Mutations in an antibody Fv directed at a Vibrio parahaemolyticus ABC transporter permease

The surface covered by the antibody is a largely helical face of an ABC transporter permease from Vibrio parahaemolyticus, bordered by loop and strand residues. All structures and effects described here are computed predictions, and binding has not been measured.

Target sequence, possibly one domain of the protein: MACLTWVPLLLAGSIWWIFSAGIAQNLPIGVVDLSHSQLSRQLVRDLDATSTLAVTRHYQNVAQAQDDLVTSDMYAYVVIPYQFDKAIYRGEQPRVTTFYNSQYILVGRLINSAVVQVQGTLNAKIDVVKTLASGDQTT

Starting antibody: VH: EVQLVESGGGLVQPGGSLRLSCAASGFTFSDYDIHWVRQAPGKGLEWVAYIDPKLGFTYYADSVKGRFTISADTSKNTAYLQMNSLRAEDTAVYYCARDGSTYDSIHYGLDYWGQGTLVTVSS VL: DIQMTQSPSSLSASVGDRVTITCRASQSIYIFLAWYQQKPGKAPKLLIYSASTLQSGVPSRFSGSRSGTDFTLTISSLQPEDFATYYCQQSAIYPYTFGQGTKVEIK

A model of the two together, with the target as the first chain:
Amino acid sequence: MACLTWVPLLLAGSIWWIFSAGIAQNLPIGVVDLSHSQLSRQLVRDLDATSTLAVTRHYQNVAQAQDDLVTSDMYAYVVIPYQFDKAIYRGEQPRVTTFYNSQYILVGRLINSAVVQVQGTLNAKIDVVKTLASGDQTT
Amino acid sequence: EVQLVESGGGLVQPGGSLRLSCAASGFTFSDYDIHWVRQAPGKGLEWVAYIDPKLGFTYYADSVKGRFTISADTSKNTAYLQMNSLRAEDTAVYYCARDGSTYDSIHYGLDYWGQGTLVTVSS
Amino acid sequence: DIQMTQSPSSLSASVGDRVTITCRASQSIYIFLAWYQQKPGKAPKLLIYSASTLQSGVPSRFSGSRSGTDFTLTISSLQPEDFATYYCQQSAIYPYTFGQGTKVEIK
């Protein structure tokens, strides 16, 4: 009785512990901000605030980021496009692109998924701000 | 209480250099962007630069780009403005200010300002 | 860069008057506009952020509004302590830019 109960629990706990240790946390990313706006800065803060990502580097242009990706231990970088702020305000879905080395494709996919989630959260925050700015105070 | 205190202003000759300091207290320094804004005597406000002390993002006005360098030391809660190749038109009161935006806020405004430090560039 | 055109450059008004200052952006800045008050010899003080939101501690006689790229600061009943220069500032896109300022004088 006890062995049948404890052995499955220990196996499940060990497997869960192995997978938990493999879950990426605070993955270092670079950022190229081509928008230079308060909304692009908010996106960067939101990216850094996740448990999945840590913004550790920033670049003036894509060429600098690509050079660093190739020559260093950086996993990925994210490009915030020109006029990101205008697209978000208009309710559009601007393309925030994640670039990663093919050696780190699984890590790159995790980073991209986190970026998409963060952008969705930012869109929701901005929708609330638009509602308040229009004078609609309904709760 | 939130305080920003500028220091390092003074008289300097054209082509000279000066380093301004902005000592911050009363808030988590690394969570807020720090801006420099200047005002020439009898004139309006001119934005100079900002820094994100945590992530290292910076941006400069075209009038100072290449000559001024903004930096921050989070262990000292202090932002710096290194001003090189100073010109007569750089004569102004320099203010540091905190951006009210945070990780939890989308409010945009410079909510706390220092008292200002005068920089005079003349022969 | 975004130009902020502020008008009037100066005005004179009596205590109790309704005062309106306008600011026009050269392109869309959404709601990312702030209003500041600056008294002689002092640092600017934030009054309004996000076009219409009152900063904490600012009297309710101040209000802000937006219509497209036109922004308005209104003082509903001017008080003697409201003698100052007022600036608008866009915070949508770096570099941040200020309007030229409006000096409000009490008659």
């Amino acid at each position: 009785m006890a062995c049948l109960t404890w052995v499955p629990l220990l196996l499940a706990g060990s497997i869960w512990w192995i997978f938990s240790a493999g879950i990426a946390q605070n993955l270092p990313i670079g950022v190229v901000d081509l928008s230079h706006s308060q909304l692009s800065r908010q996106l960067v803060r939101d990216l850094d605030a996740t448990s999945t990502l840590a913004v550790t580097r920033h670049y003036q242009n894509v060429a600098q980021a690509q050079d660093d990706l190739v020559t260093s231990d950086m996993y990925a970088y994210v490009v915030i496009p020109y006029q990101f702020d205008k697209a978000i305000y208009r309710g559009e879905q601007p393309r925030v692109t994640t670039f990663y080395n093919s050696q780190y494709i699984l890590v790159g996919r995790l980073i991209n998924s986190a970026v998409v989630q963060v952008q969705g959260t930012l869109n929701a925050k901005i929708d609330v701000v638009k509602t308040l700015a229009s004078g609609d105070q309904t709760t | 209480e939130v305080q920003l205190v500028e220091s390092g202003g003074g008289l300097v000759q054209p082509g000279g250099s000066l380093r301004l300091s902005c000592a911050a207290s009363g808030f988590t320094f690394s969570d807020y962007d720090i801006h420099w804004v200047r005002q020439a005597p009898g004139k309006g406000l001119e934005w100079v630069a900002y820094i994100d002390p945590k992530l290292g993002f910076t941006y400069y006005a075209d009038s100072v780009k290449g000559r001024f360098t903004i930096s921050a030391d989070t262990s000292k809660n202090t932002a710096y403005l290194q001003m090189n190749s100073l010109r007569a038109e750089d004569t102004a009161v320099y203010y540091c200010a905190r951006d009210g935006s945070t990780y939890d806020s989308i409010h945009y405004g410079l909510d706390y300002w220092g008292q200002g430090t005068l920089v005079t560039v003349s022969s | 860069d975004i130009q902020m055109t502020q008008s009037p450059s100066s005005l004179s008004a009596s205590v109790g008057d309704r005062v309106t200052i306008t600011c026009r952006a050269s392109q869309s800045i959404y709601i990312f506009l702030a209003w500041y008050q600056q008294k002689p010899g002092k640092a600017p003080k934030l009054l309004i952020y996000s076009a219409s939101t009152l900063q904490s501690g600012v009297p309710s006689r101040f209000s802000g509004s937006r219509s497209g790229t036109d922004f308005t600061l209104t003082i509903s009943s001017l008080q003697p302590e409201d003698f100052a220069t007022y600036y608008c500032q866009q915070s949508a896109i770096y570099p941040y830019t200020f309007g030229q300022g409006t000096k409000v004088e009490i008659k």

Antibody residues are labelled HC (heavy chain) or LC (light chain) and numbered sequentially along each chain; residues without a chain label belong to the target. Each round makes one mutation in the current lead, initially the starting antibody, and is judged against that lead.

In round 1, HC F57->W is predicted to leave the stability of the complex about unchanged, and it is not kept. In CDR-H2, the phenylalanine lies against target V31, R41, V44 and H58. Tryptophan preserves these contacts and reaches target D33, while HC I106 loses touch with V129. The site appears to accept a larger aromatic ring without rewarding it.

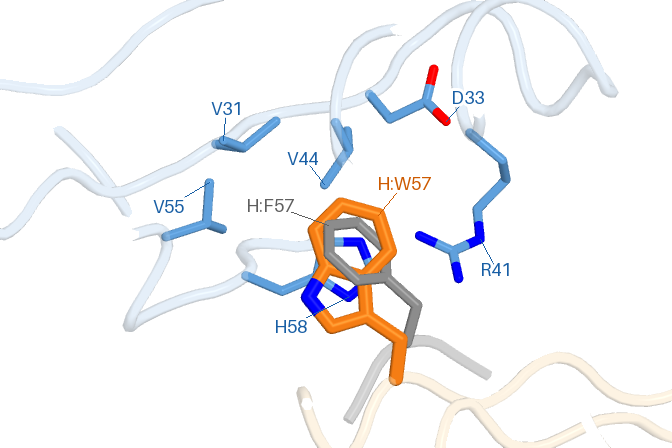
HC F57->W near target V31, D33, R41, V44, V55 and H58, with the old side chain gray, the new one orange and target residues blue. Here and below, any dashes link polar atoms that lie close in one sampled model; a bond that most other predictions lack is treated as absent in the text.

Round 2 tests HC D33->T, which is predicted to destabilize the complex severely. This CDR-H1 aspartate forms salt bridges with R41 and R45, neighbors on one side of a target helix. The variant cannot be placed reliably on the target, probably because a neutral hydroxyl is a poor substitute for a carboxylate between arginines.

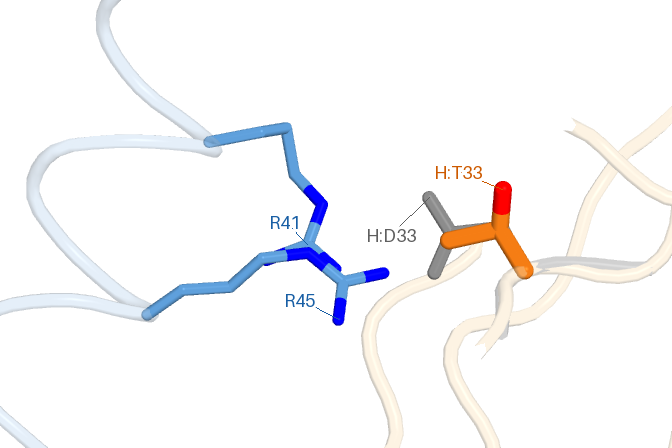
HC D33->T, overlaid on the earlier design's pose, with target R41 and R45.

HC Y103->R, in round 3, is predicted to stabilize the complex and becomes the current lead. The CDR-H3 tyrosine rests on R45 and hydrogen-bonds to D48. Arginine keeps the R45 contact, extends to A49 and forms a salt bridge with D48. Pairing opposite charges is the likely source of the gain.

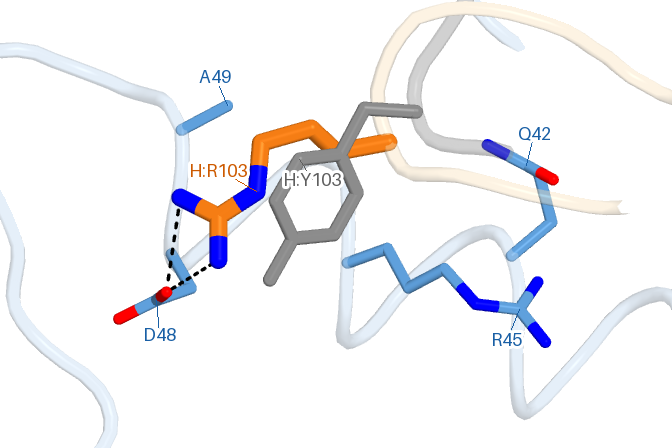
HC Y103->R with target Q42, R45, D48 and A49.

In round 4, HC Y59->L is predicted to make the complex less stable. The CDR-H2 tyrosine leans on H36 in a target loop, whereas leucine makes no lasting contact. Reaching the histidine seems to require the longer, flat side chain.

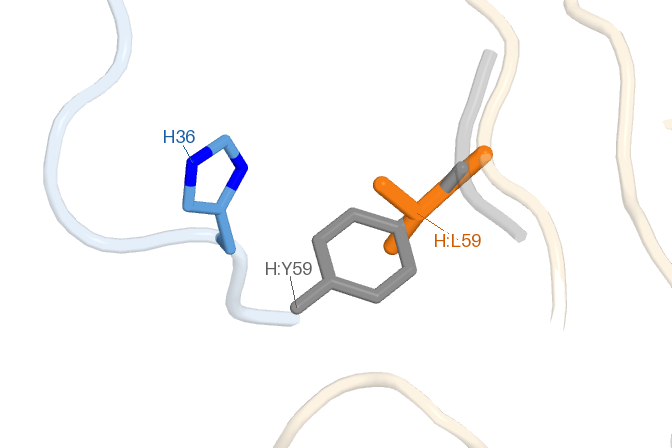
HC Y59->L with target H36.

Round 5 introduces HC K54->Y, with a large predicted destabilization. The lysine, in CDR-H2, forms a salt bridge with D48, and the variant has no dependable binding pose. Tyrosine can donate a hydrogen bond, but that apparently does not replace a flexible, positively charged side chain.

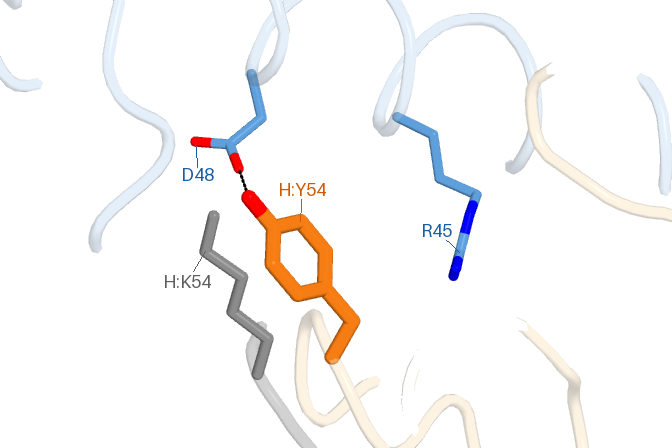
HC K54->Y with target R45 and D48.

HC S101->D, in round 6, is predicted to destabilize the complex. In the current lead, this CDR-H3 serine only grazes Q38 and R45. Aspartate packs against Q38 and hydrogen-bonds to it, and LC I93 gains contact with S37. However, HC R103 stops packing against R45 and LC F32 leaves L39, so the local gain may come at the expense of packing elsewhere.

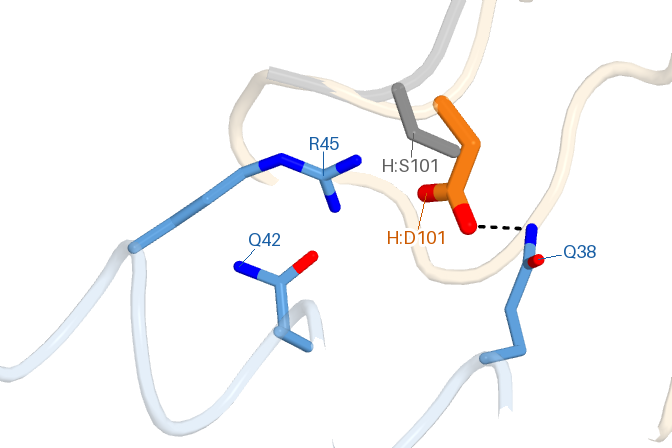
HC S101->D with target Q38, Q42 and R45.

For HC F57->K in round 7, the prediction is a much less stable complex. The ring that covers V31, R41, V44 and H58 is gone, and no reliable pose emerges. Since tryptophan is tolerated, the site probably needs a broad nonpolar face, and a positive charge beside R41 may add to the penalty.

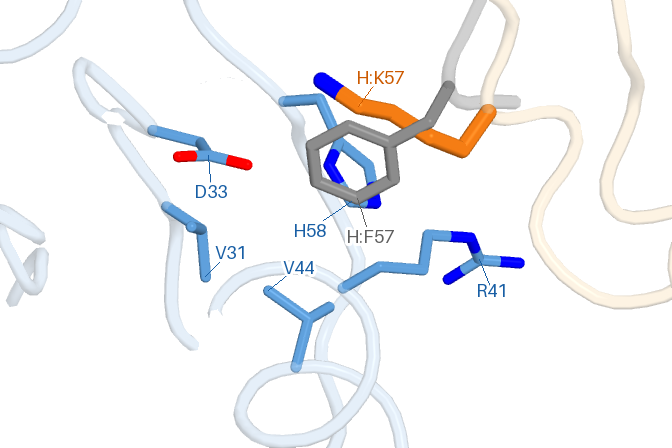
HC F57->K with target V31, D33, R41, V44 and H58.

In round 8, HC K54->I is predicted to destabilize the complex greatly. Isoleucine cannot form the salt bridge to D48, and the antibody's placement becomes uncertain. Aromatic and aliphatic replacements fare alike, which points to the lysine's charge as the important feature.

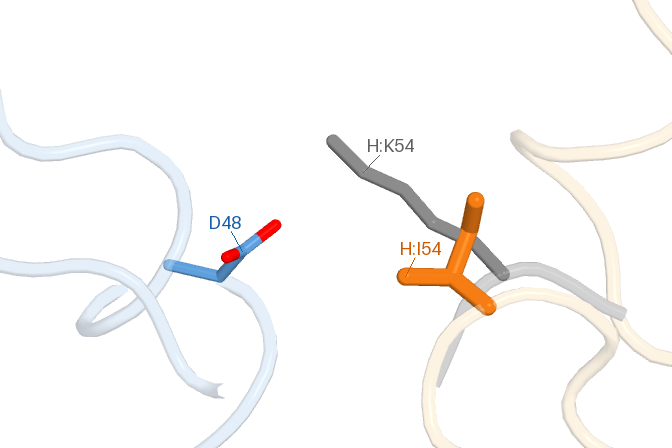
HC K54->I, overlaid on the earlier design's pose, with target D48.

Round 9 tests HC D33->L and yields a steep predicted loss of stability. Leucine resembles aspartate in shape but offers no charge to R41 and R45, and the variant has no well-defined pose. As with threonine, the missing carboxylate is the likely cause.

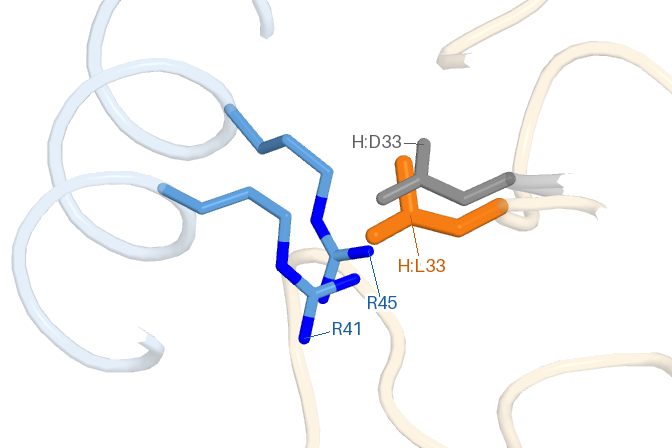
HC D33->L with target R41 and R45.

HC I106->L, in round 10, is predicted to stabilize the complex and is carried forward. In the current lead, this CDR-H3 isoleucine packs against Q42 but no longer against V129. Leucine touches both. Moving the branch point farther from the backbone may let the same nonpolar volume fit better between these helical residues.

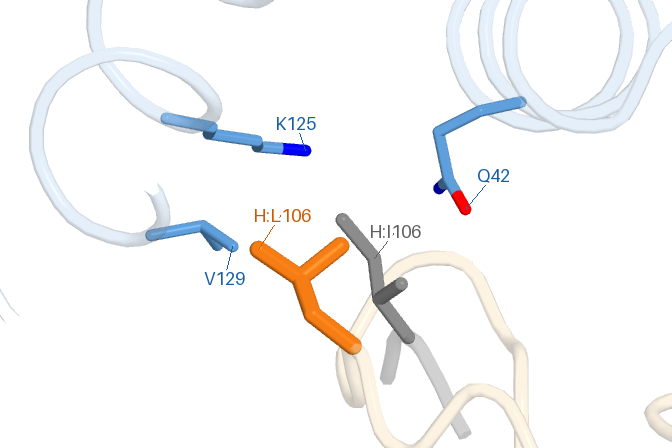
HC I106->L with target Q42, K125 and V129.

In round 11, LC S50->F lowers the predicted stability of the complex. The CDR-L2 serine just brushes A133, and phenylalanine finds no consistent partner on the target. HC L106 loses V129 and LC F32 loses L39, suggesting that the added bulk disturbs nearby packing.

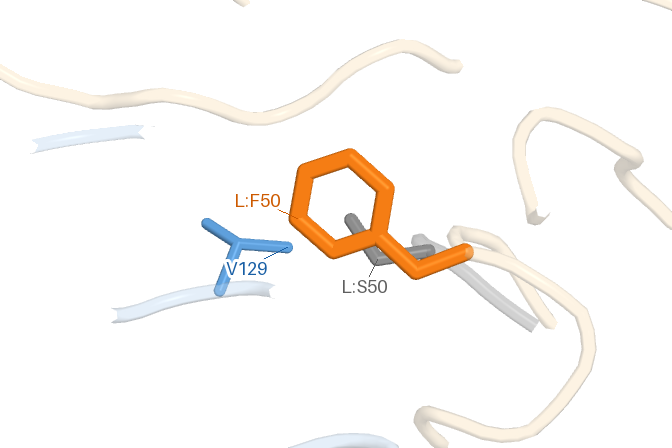
LC S50->F with target V129.

Round 12 introduces HC D33->R, which is predicted to be strongly destabilizing. A positive charge replaces the partner of R41 and R45, and the variant cannot be positioned with confidence. Repulsion is plausible, although the neutral replacements suggest that losing the acid is damaging enough.

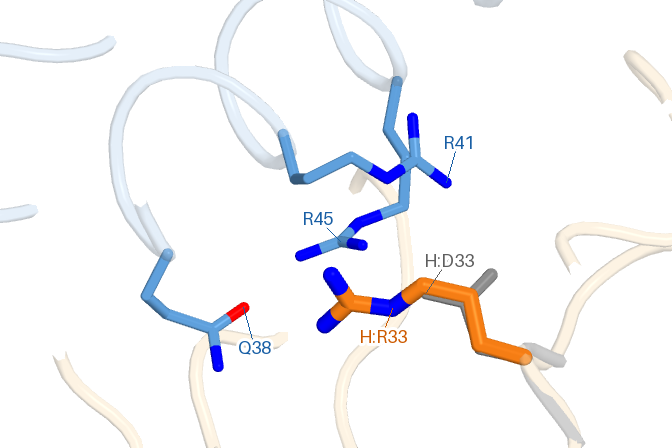
HC D33->R, overlaid on the earlier design's pose, with target Q38, R41 and R45.

With LC S91->N in round 13, the complex is predicted to become more stable, and the variant takes over as the current lead. Both residues hydrogen-bond to Q38 through the CDR-L3 backbone, so the direct contact does not explain the gain. Elsewhere, HC F57 reaches V55 and HC R103 recovers its salt bridge with D48, which had lapsed, while LC F32 loses Y89. The benefit may be indirect.

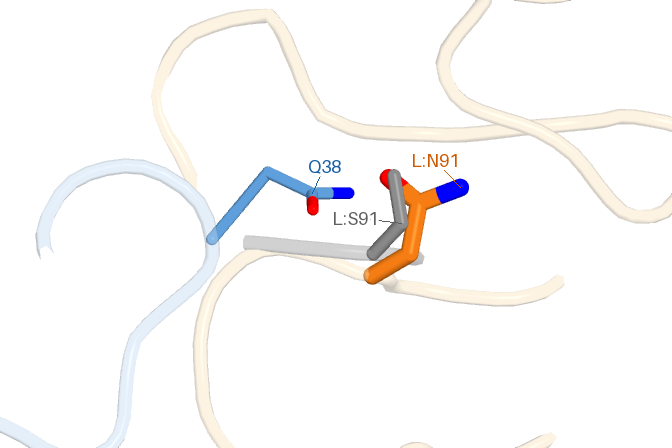
LC S91->N with target Q38.

In round 14, HC R103->I is predicted to destabilize the complex sharply. The arginine packs against R45 and A49 and pairs with D48; with isoleucine, no trustworthy pose remains. Tyrosine also supports a pose here, so the position seems to need reach and a hydrogen-bond donor for D48, with positive charge an added advantage.

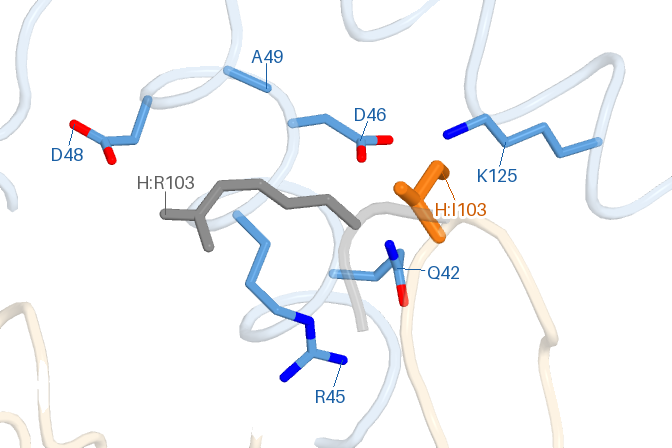
HC R103->I, overlaid on the earlier design's pose, with target Q42, R45, D46, D48, A49 and K125.

Round 15 tests LC Y94->F, which is predicted to stabilize the complex and joins the current lead. This CDR-L3 residue keeps its backbone hydrogen bond with H36 and its packing against S37, but no longer touches R41. HC Y59 gains a hydrogen bond to H36, while the HC D33 salt bridge to R41 and the HC F57 contact with V55 disappear. The hydroxyl seems dispensable, though these mixed changes do not clearly account for the improvement.

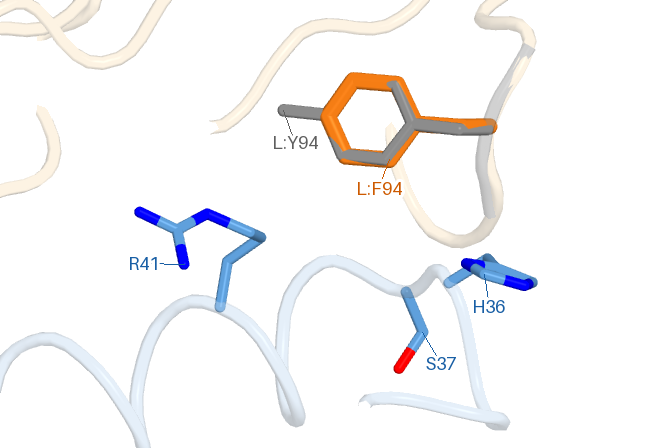
LC Y94->F with target H36, S37 and R41.

HC D52->Y, in round 16, is predicted to destabilize the complex. The aspartate packs against R41 and forms a salt bridge with it, whereas tyrosine lies against R45. Other CDR-H2 contacts also go: HC L55 with D48, HC F57 with V31, and the HC G56 backbone hydrogen bond to H58. The small acid probably helps seat the whole loop.

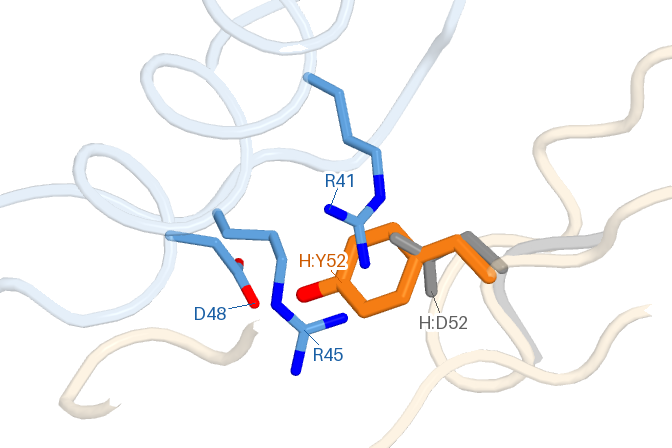
HC D52->Y with target R41, R45 and D48.

In round 17, HC Y108->W has essentially no predicted effect on stability and is not adopted. The CDR-H3 tyrosine packs against Q38 and hydrogen-bonds to Q42. Tryptophan keeps Q38 and trades the hydrogen bond for contact with I126 and V129. LC Y30 gains K130 but loses D85, LC F32 regains Y89, HC L106 loses V129, and the salt bridge from HC R103 to D48 breaks. Gains and losses appear to cancel.

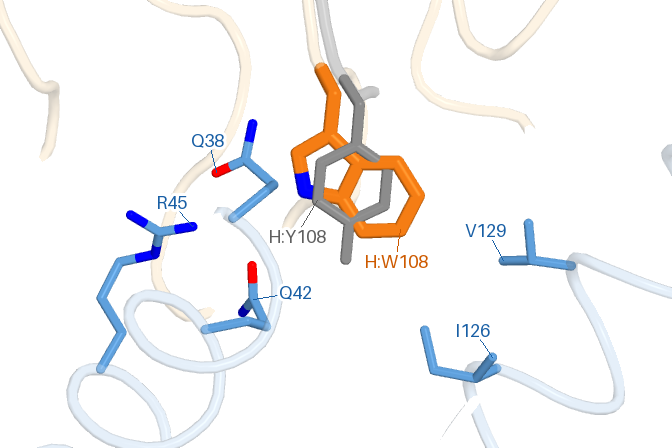
HC Y108->W with target Q38, Q42, R45, I126 and V129.

The best design overall combines HC Y103->R, HC I106->L, LC S91->N and LC Y94->F. Its complex is predicted to be far more stable than the starting one, and its interface is modelled with confidence.

Final antibody: VH: EVQLVESGGGLVQPGGSLRLSCAASGFTFSDYDIHWVRQAPGKGLEWVAYIDPKLGFTYYADSVKGRFTISADTSKNTAYLQMNSLRAEDTAVYYCARDGSTRDSLHYGLDYWGQGTLVTVSS VL: DIQMTQSPSSLSASVGDRVTITCRASQSIYIFLAWYQQKPGKAPKLLIYSASTLQSGVPSRFSGSRSGTDFTLTISSLQPEDFATYYCQQNAIFPYTFGQGTKVEIK

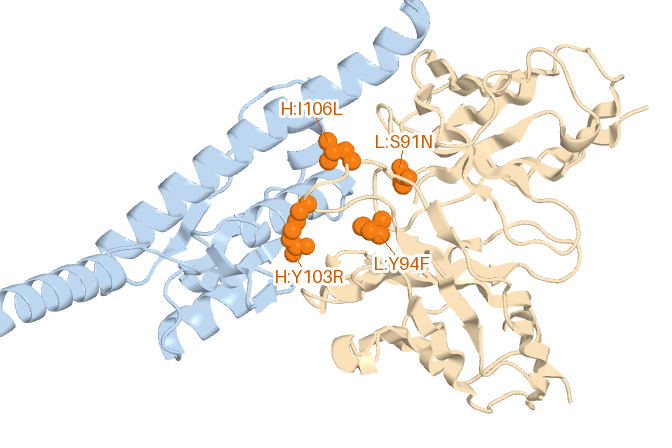
The final complex, with the target pale blue, the antibody pale orange and side chains that differ from the start shown as orange spheres.

The predictions favor a binder that matches the charges along the target helix bearing R41, R45 and D48. That means aspartates at HC 33 and HC 52 for the arginines, and lysine at HC 54 and arginine at HC 103 for D48. Around this core, they favor an aromatic ring at HC 57 over V31, V44 and H58, tyrosine at HC 59 against H36, leucine at HC 106 against Q42 and V129, and tyrosine or tryptophan at HC 108 against Q38. In CDR-L3, whose backbone hydrogen-bonds to H36 and Q38, asparagine at LC 91 and phenylalanine at LC 94 are preferred, for less evident reasons.

The largest predicted penalties come from removing the charge at HC 33 or HC 54, or from placing lysine at HC 57 or isoleucine at HC 103. A bulky ring at HC 52 or LC 50, leucine at HC 59 and an acid at HC 101 are also disfavored. On this surface, a new contact offers little predicted benefit when established ones are lost with it.